# Designing a minibinder against pyridoxamine 5'-phosphate oxidase

The target is pyridoxamine 5'-phosphate oxidase from Paenibacillus: MTEPVTALSDEMVLQLQSQPFVLLHNVDADSGYPTSSVISWVFAPDAKRIRFAVDGRSRLVRNMASRPDICLTVFSPCTAQAVYGKVRVLSDDLDGVPFRLVCYEAEIDTVRNAMFHGSRLAAVPEFEKTYDKRAADKLDGQVFEAIRKA

The starting design is a 66-residue minibinder: PSLKEQIKERLPDVDIDAIVEELLAGEETDESAPVVYLKFEEKIGPDIPIEVGKLIMDYYYEVKDQ

A model of the two together, with the target as the first chain:
Amino acid sequence: MTEPVTALSDEMVLQLQSQPFVLLHNVDADSGYPTSSVISWVFAPDAKRIRFAVDGRSRLVRNMASRPDICLTVFSPCTAQAVYGKVRVLSDDLDGVPFRLVCYEAEIDTVRNAMFHGSRLAAVPEFEKTYDKRAADKLDGQVFEAIRKA
Amino acid sequence: PSLKEQIKERLPDVDIDAIVEELLAGEETDESAPVVYLKFEEKIGPDIPIEVGKLIMDYYYEVKDQ
């Protein structure tokens, strides 16, 4: 019997340091439904922690205040992985960015393979921001610097 | 001082209410903060100090939520 996986692989850490996108799942504070949200301001400082920032006006803030348990779905070559953890607030108003972001740190509990037996991910999903690329890169730079320093 | 007064002190040549009114008049959907901020940058200029940008965005949402 293998032990549960409780940390990110080296490959996942590198991926989560390269301006990734992930799905964030939490429990809606009002309805109790599981949620699914694409987030991209995500940075893993090491194999045991993932930081991310969300808009301070987002329903996600209320959800995580109500229940800190989350799951992050990470898409990688050939696979999808579910990262389970609990969040704490690192900053309720992240410094160094021109709008209010709440920055969380998730302490990883377990990492599970999300693929069913006999399958592999044929292509990693891609996303793009639909506003000006130069402006988007500037804002991303400010946000990721702020997250690394949090 | 109010957010509007703080913005006026830092950006005396900008009619912040005119810009906010224009953005809210054309915005029936829930645009994200980065998109809204970039619209302010388009109208004011690209070198808004970070703390002033935060005042502008706080003011935008103060007006929007009324």
């Amino acid at each position: 019997m293998t032990e549960p996986v409780t940390a990110l692989s080296d490959e996942m850490v590198l991926q989560l340091q390269s301006q990734p996108f992930v799905l964030l799942h939490n429990v809606d504070a009002d309805s109790g439904y599981p949620t699914s949200s694409v987030i991209s301001w995500v940075f893993a400082p090491d194999a045991k922690r993932i930081r991310f920032a969300v808009d301070g006006r987002s329903r996600l803030v209320r959800n995580m205040a109500s229940r800190p348990d989350i799951c992050l779905t990470v898409f990688s070559p050939c696979t999808a992985q579910a990262v389970y953890g609990k969040v704490r607030v690192l900053s309720d108003d992240l410094d160094g960015v021109p709008f209010r972001l709440v920055c969380y740190e998730a302490e990883i509990d377990t990492v599970r393979n999300a693929m069913f037996h006999g399958s592999r991910l044929a292509a990693v999903p891609e996303f793009e921001k639909t506003y000006d690329k130069r402006a988007a890169d500037k804002l991303d730079g400010q946000v990721f610097e702020a997250i690394r320093k949090a | 001082p109010s957010l509007k007064e703080q913005i006026k002190e830092r950006l005396p040549d900008v009619d912040i209410d005119a810009i906010v009114e224009e953005l809210l008049a054309g915005e029936e959907t829930d645009e994200s903060a980065p998109v809204v901020y970039l619209k302010f940058e388009e109208k004011i200029g690209p070198d808004i100090p970070i703390e002033v940008g935060k005042l502008i965005m706080d003011y935008y949402y103060e007006v929007k939520d009324q």

The site combines a target loop carrying Asp93, Val97, Pro98 and Phe99 with Tyr131 and a helix carrying Ala135, Lys138 and Leu139. The target's Trp41, Asp55 and Arg57 complete it. The binder meets this surface with its third and fourth helices and the loop between them.

All structures and effects on binding described here are computed, and none has been tested experimentally. Each step changes the binder, starting from the best design so far.

## 1. Position 33

Changing alanine 33 to serine makes predicted affinity rise. Alanine, in the third helix, only packs against the target's Phe99. Serine keeps that contact and hydrogen-bonds to the target's Asp55 through both side chain and backbone, which plausibly outweighs the contact lost between binder Tyr37 and target Leu139. Ser33 is carried forward.

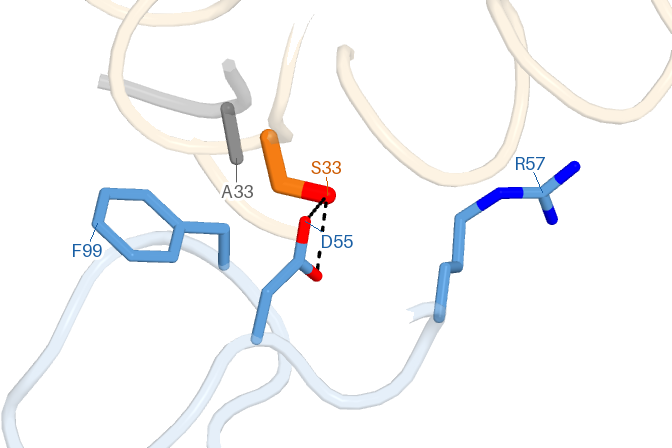
Alanine 33 to serine near Asp55, Arg57 and Phe99, with the old side chain gray, the new one orange and target residues blue. Dashes in these pictures mark polar contacts in a single prediction; the description keeps to bonds found in a majority of the models.

## 2. Position 54

With lysine 54 changed to isoleucine, the design ranks lower. From the fourth helix, lysine forms a salt bridge with the target's Asp93, hydrogen-bonds to the backbone of that loop and packs on its Pro98 and Phe99. Isoleucine, short and uncharged, retains only the Pro98 packing.

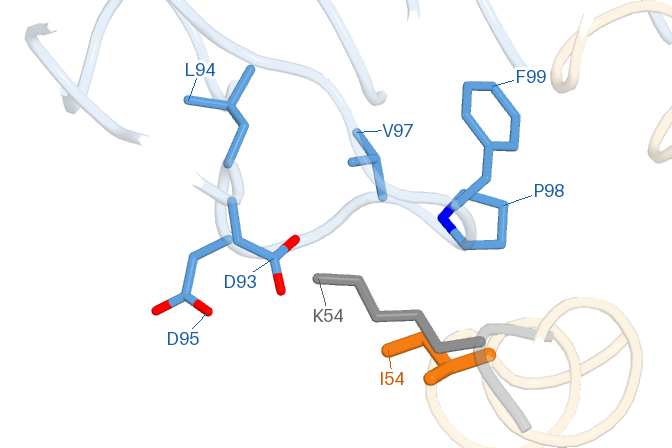
Lysine 54 to isoleucine beside target Asp93, Leu94, Pro98 and Phe99.

## 3. Position 37

Substituting tyrosine 37 to glutamate sends computed binding sharply down. Both residues reach the target's Pro98 and Phe99 from the third helix, but a carboxylate is probably a poor replacement for a ring against such nonpolar partners. The binder's Ser33 also loses its backbone hydrogen bond to target Asp55.

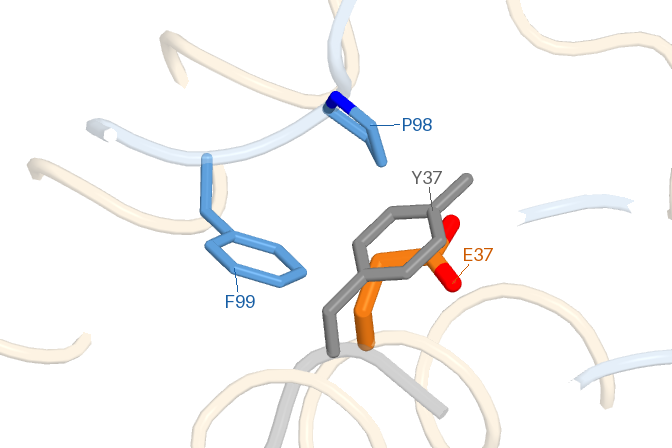
Tyrosine 37 to glutamate beside target Pro98 and Phe99.

## 4. Positions 38 and 41

Leucine 38 to asparagine, together with glutamate 41 to tryptophan, scores below the best design so far. Leucine packs on the target's Tyr131, Ala135 and Leu139, whereas polar asparagine keeps only Tyr131. Tryptophan trades a salt bridge with target Lys138 for packing on Arg134 and Ala135. Either change could be responsible.

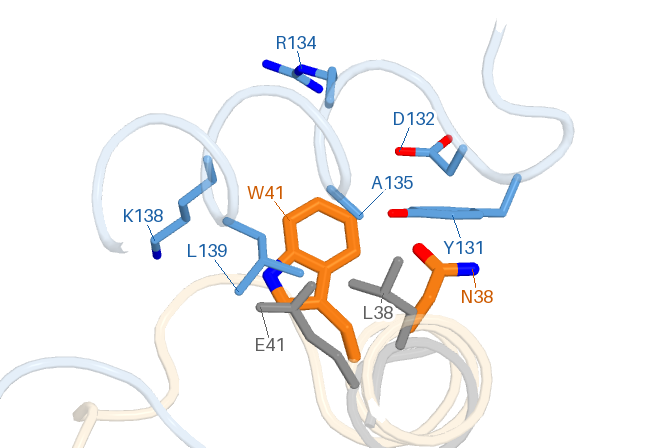
Leucine 38 to asparagine and glutamate 41 to tryptophan near target Tyr131, Arg134, Ala135, Lys138 and Leu139.

## 5. Positions 37 and 41

Combining tyrosine 37 to arginine with glutamate 41 to histidine is expected to give a much weaker binder. The complex cannot be modelled reliably, so the new contacts are unknown. The pair removes both the ring against target Pro98 and Phe99 and the acidic partner of target Lys138.

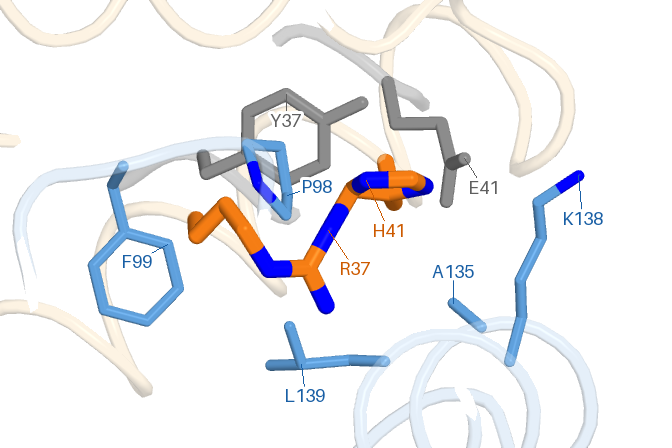
Tyrosine 37 to arginine and glutamate 41 to histidine near target Pro98, Phe99 and Lys138.

## 6. Positions 37 and 54

Tyrosine 37 to glutamate with lysine 54 to glycine ranks far lower. Again, no dependable binding arrangement emerges. Glutamate is already very costly alone, and glycine has no side chain to reach the target's Asp93, though its share of the loss is unknown.

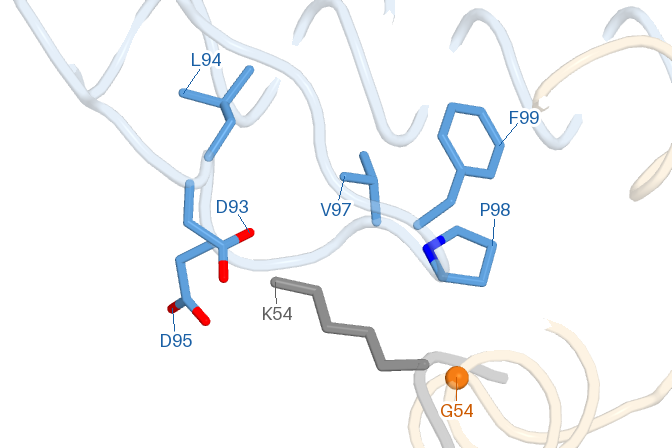
Lysine 54 to glycine beside target Asp93, Leu94, Pro98 and Phe99.

## 7. Positions 41 and 54

Glutamate 41 to leucine, paired with lysine 54 to arginine, scores above the best design so far. Arginine preserves the salt bridge to target Asp93 and the packing on Pro98 and Phe99, and hydrogen-bonds to the backbone of Val97 in place of Leu94. Leucine only grazes target Ala135, while the binder's Asp47 takes over the salt bridge to Lys138.

The binder's Tyr37 also regains target Leu139, and its Leu38 reaches target Ala136. Neither substitution can be credited alone, and both are carried forward.

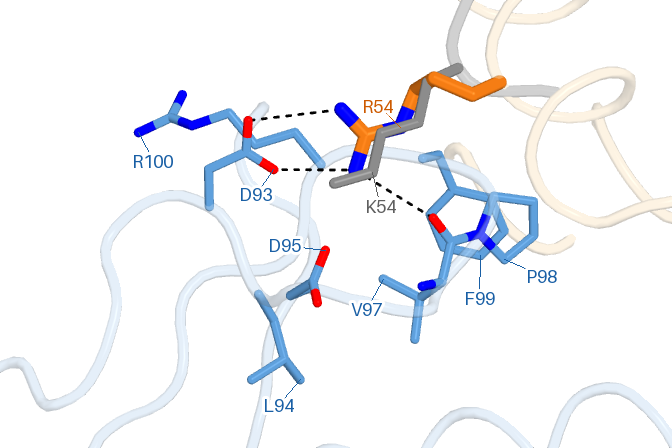
Lysine 54 to arginine beside target Asp93, Val97, Pro98 and Phe99.

## 8. Position 42

Changing glutamate 42 to alanine leaves predicted affinity about level. This third-helix glutamate merely brushes the target's Tyr131 and Asp132, and alanine makes no lasting contact, so there seems little to lose. Glu42 stays.

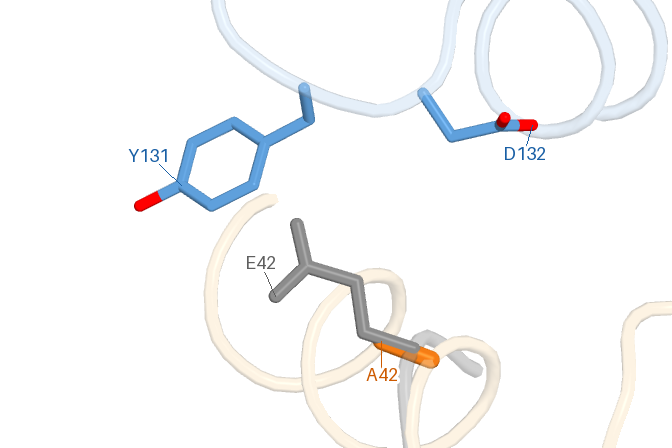
Glutamate 42 to alanine near target Tyr131 and Asp132.

## 9. Positions 33 and 34

Serine 33 to alanine with proline 34 to glycine ranks about the same. Alanine loses the side-chain hydrogen bond to target Asp55 but keeps the backbone one. Glycine gives up proline's packing on target Trp41 and Phe99 for glancing contact with Phe99 and Leu139. The contacts do not explain why these losses cost so little. Neither substitution is kept.

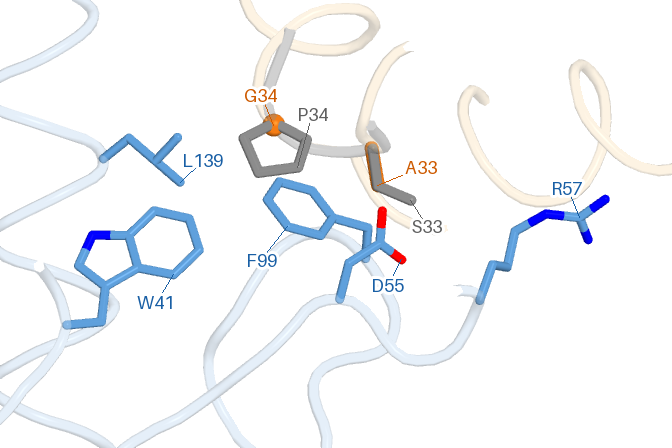
Serine 33 to alanine and proline 34 to glycine near target Trp41, Asp55, Phe99 and Leu139.

## 10. Position 34

Computed binding holds roughly steady with proline 34 to tyrosine, which is not adopted. The ring keeps contact with the target's Trp41 and exchanges Phe99 for Leu139, while the binder's Leu38 loses Leu139. The extra bulk appears only to redistribute the packing.

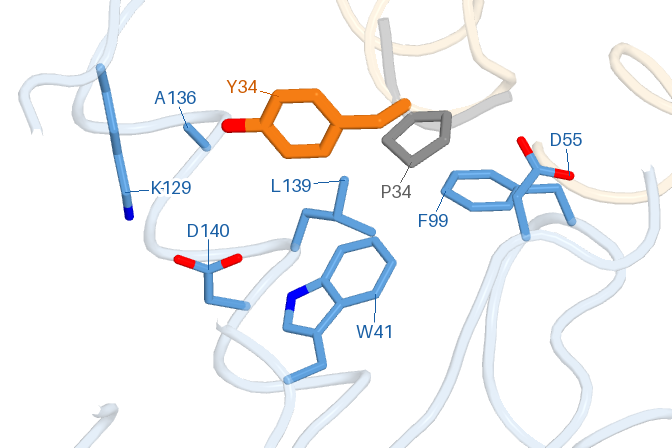
Proline 34 to tyrosine near target Trp41, Phe99 and Leu139.

## 11. Position 54

Arginine 54 to leucine is expected to make a weaker binder. Like isoleucine, leucine packs only on target Pro98, giving up the Asp93 salt bridge, the Val97 hydrogen bond and the Phe99 contact. New packing elsewhere, on target Asp55 and Ala135, apparently cannot compensate.

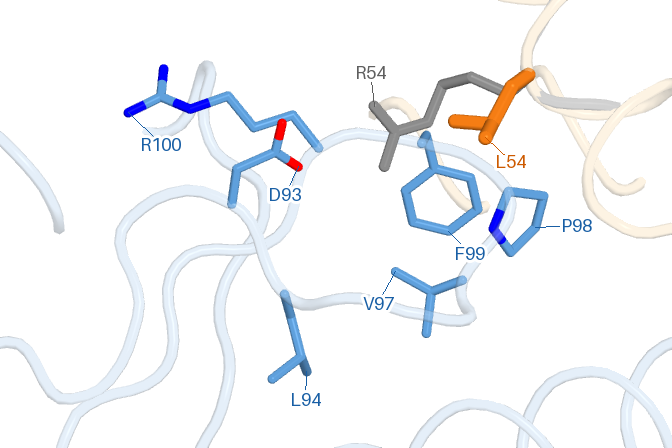
Arginine 54 to leucine beside target Asp93, Val97, Pro98 and Phe99.

## 12. Positions 35 and 47

Predicted affinity falls with valine 35 to tyrosine and aspartate 47 to tyrosine. Position 35 packs on the target's Tyr131 either way. In the binder's loop, Tyr47 lies against target Arg134 and Lys138 but cannot form aspartate's salt bridge to Lys138. That loss is a plausible cause, although neither substitution is tried alone.

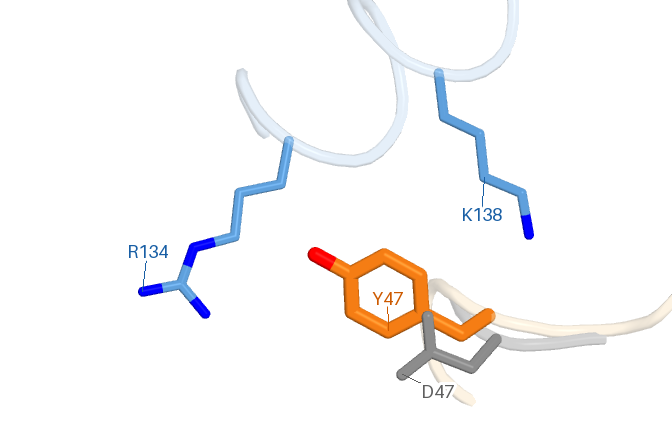
Aspartate 47 to tyrosine beside target Arg134 and Lys138.

## 13. Positions 34 and 37

Proline 34 to asparagine plus tyrosine 37 to valine scores far below the best design so far. Asparagine keeps proline's contacts with target Trp41 and Phe99. Valine still touches target Pro98 and Phe99 but falls short of Leu139, and the binder's Leu38 loses target Tyr131. Since position 34 tolerates other changes, I suspect the missing ring at 37, though the pair cannot prove it.

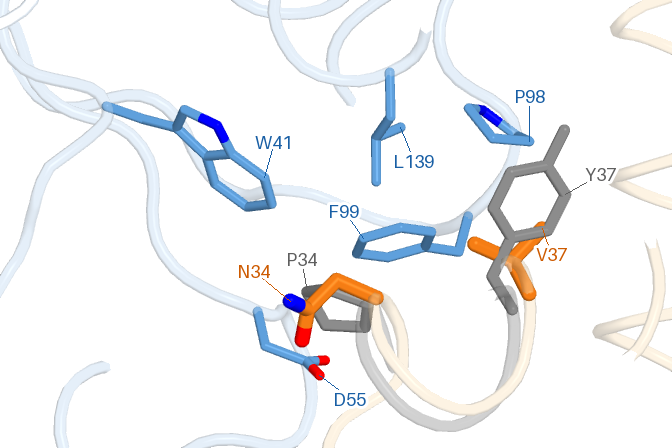
Proline 34 to asparagine and tyrosine 37 to valine near target Trp41, Pro98, Phe99 and Leu139.

## 14. Positions 33 and 54

With serine 33 to alanine and arginine 54 to asparagine, computed binding goes down steeply. Alanine again retains the backbone hydrogen bond to target Asp55. Asparagine is polar but short and neutral, and of arginine's target partners it keeps only Pro98. Alanine is tolerated in step 9, which points to position 54 as the likelier cause.

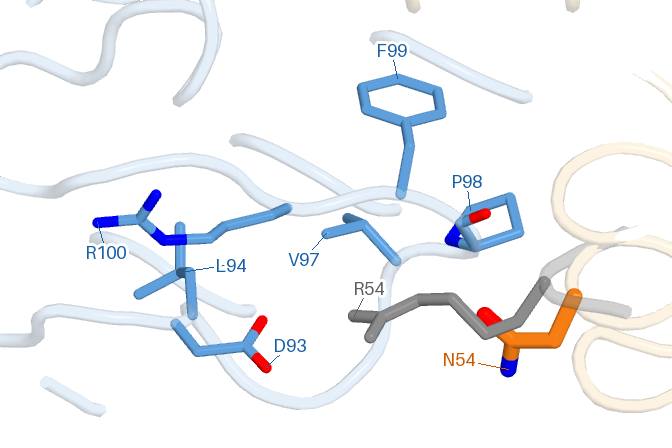
Arginine 54 to asparagine beside target Asp93, Val97, Pro98 and Phe99.

## 15. Position 37

Tyrosine 37 to phenylalanine scores on a par with the best design so far. Both rings pack on the target's Pro98, Phe99 and Leu139, suggesting that the aromatic surface matters and the hydroxyl adds little. Tyr37 stays.

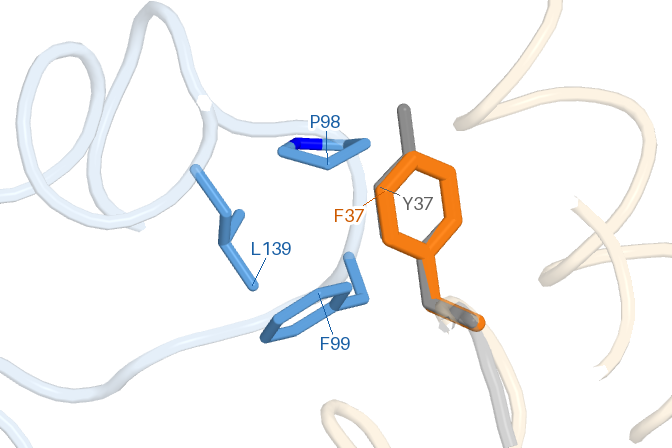
Tyrosine 37 to phenylalanine beside target Pro98, Phe99 and Leu139.

## 16. Positions 34 and 54

Proline 34 to alanine with arginine 54 to phenylalanine ranks lower. Alanine preserves the packing on target Trp41 and Phe99. Phenylalanine rests on target Val97 and Pro98 without arginine's polar bonds, and the binder's Ile50 loses target Val97 and Gln142. The result fits the other uncharged replacements at 54.

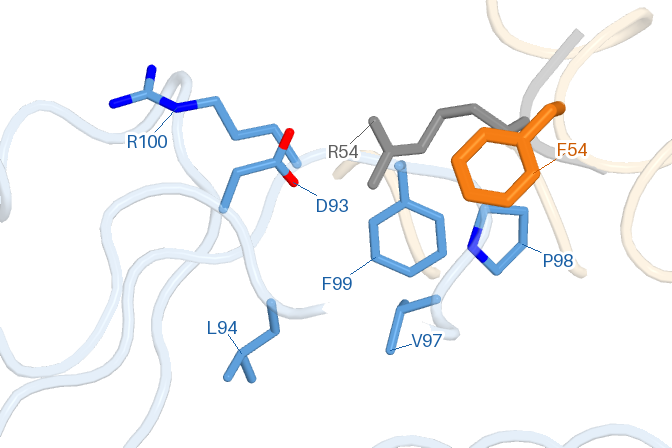
Arginine 54 to phenylalanine beside target Asp93, Val97, Pro98 and Phe99.

## 17. Positions 46 and 50

Proline 46 to serine and isoleucine 50 to lysine together leave predicted affinity essentially unchanged. The binder's loop loses its backbone hydrogen bond from position 46 to target Lys138. In the fourth helix, lysine keeps isoleucine's packing on target Gly96 and Gln142, loses Val97 and hydrogen-bonds to the Gly96 backbone. These effects may cancel, and neither substitution is retained.

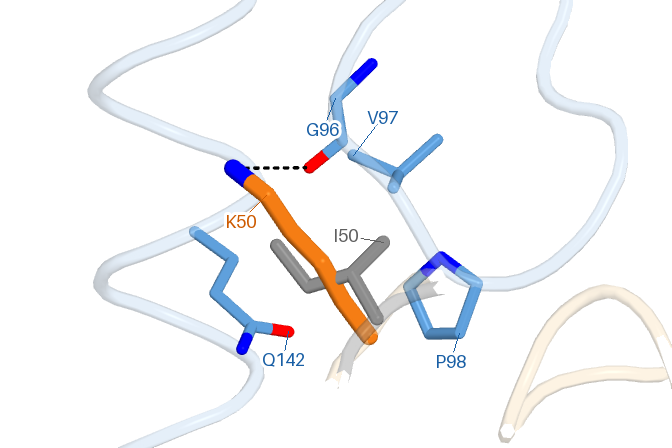
Isoleucine 50 to lysine near target Gly96, Val97 and Gln142.

## 18. Positions 34 and 50

Proline 34 to alanine with isoleucine 50 to valine is expected to be a stronger binder. Alanine keeps target Phe99 but loses Trp41. Valine holds target Val97 and Gln142 and exchanges Gly96 for Pro98, while the binder's Leu38 loses target Leu139. Smaller side chains may seat the helices better, but the contacts neither clearly explain the gain nor assign it. Both substitutions are carried forward.

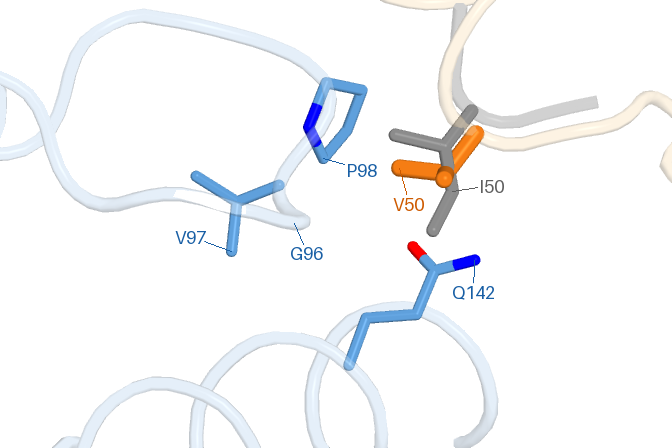
Isoleucine 50 to valine near target Gly96, Val97, Pro98 and Gln142.

## 19. Position 42

Glutamate 42 to glycine ranks about level and is not kept. As with alanine, the faint contact with target Tyr131 and Asp132 disappears at no evident cost.

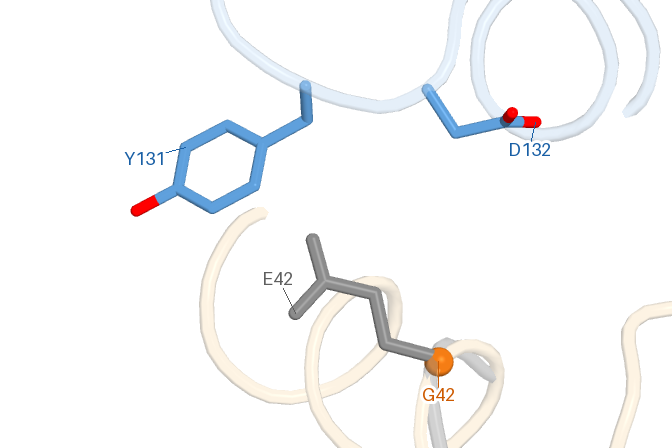
Glutamate 42 to glycine near target Tyr131 and Asp132.

## The final design

The best design overall comes from step 18: PSLKEQIKERLPDVDIDAIVEELLAGEETDESSAVVYLKFLEKIGPDIPVEVGRLIMDYYYEVKDQ

It carries Ser33, Ala34, Leu41, Val50 and Arg54, ranks far higher than the start and has a confidently predicted interface.

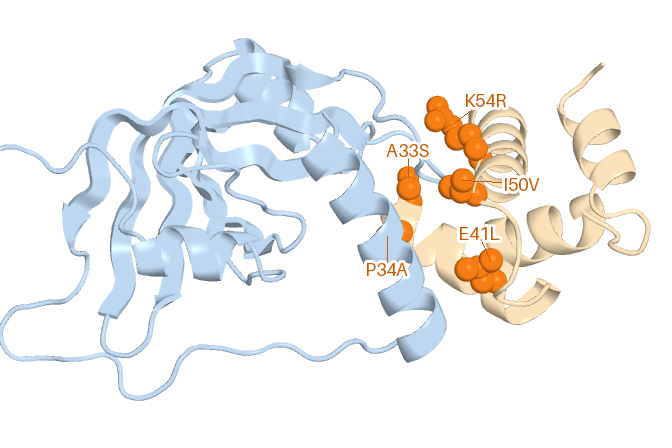
The final complex, with the target pale blue, the binder pale orange and side chains that differ from the start as orange spheres.

## What this target wants

The predictions most clearly favor two features on the binder. One is an aromatic ring at 37, tyrosine or phenylalanine, against target Pro98, Phe99 and Leu139. The other is a long, positive side chain at 54, lysine or arginine, that reaches target Asp93 while packing along the same loop.

With less certainty, they favor serine at 33 beside target Asp55, leucine at 38 against target Tyr131 and Ala135, and aspartate at 47, which pairs with target Arg134 in the final model. Alanine at 34 and valine at 50 are favored as a pair, and leucine at 41 alongside Arg54. Positions 34 and 42 accept varied side chains. The binder's Met57 packs on target Phe99, and its Tyr61 and Asp65 engage target Arg57, but these positions are never varied.

The models argue against a charged or small residue at 37, a short or uncharged one at 54, and trading the salt bridge to target Asp93 for nonpolar bulk.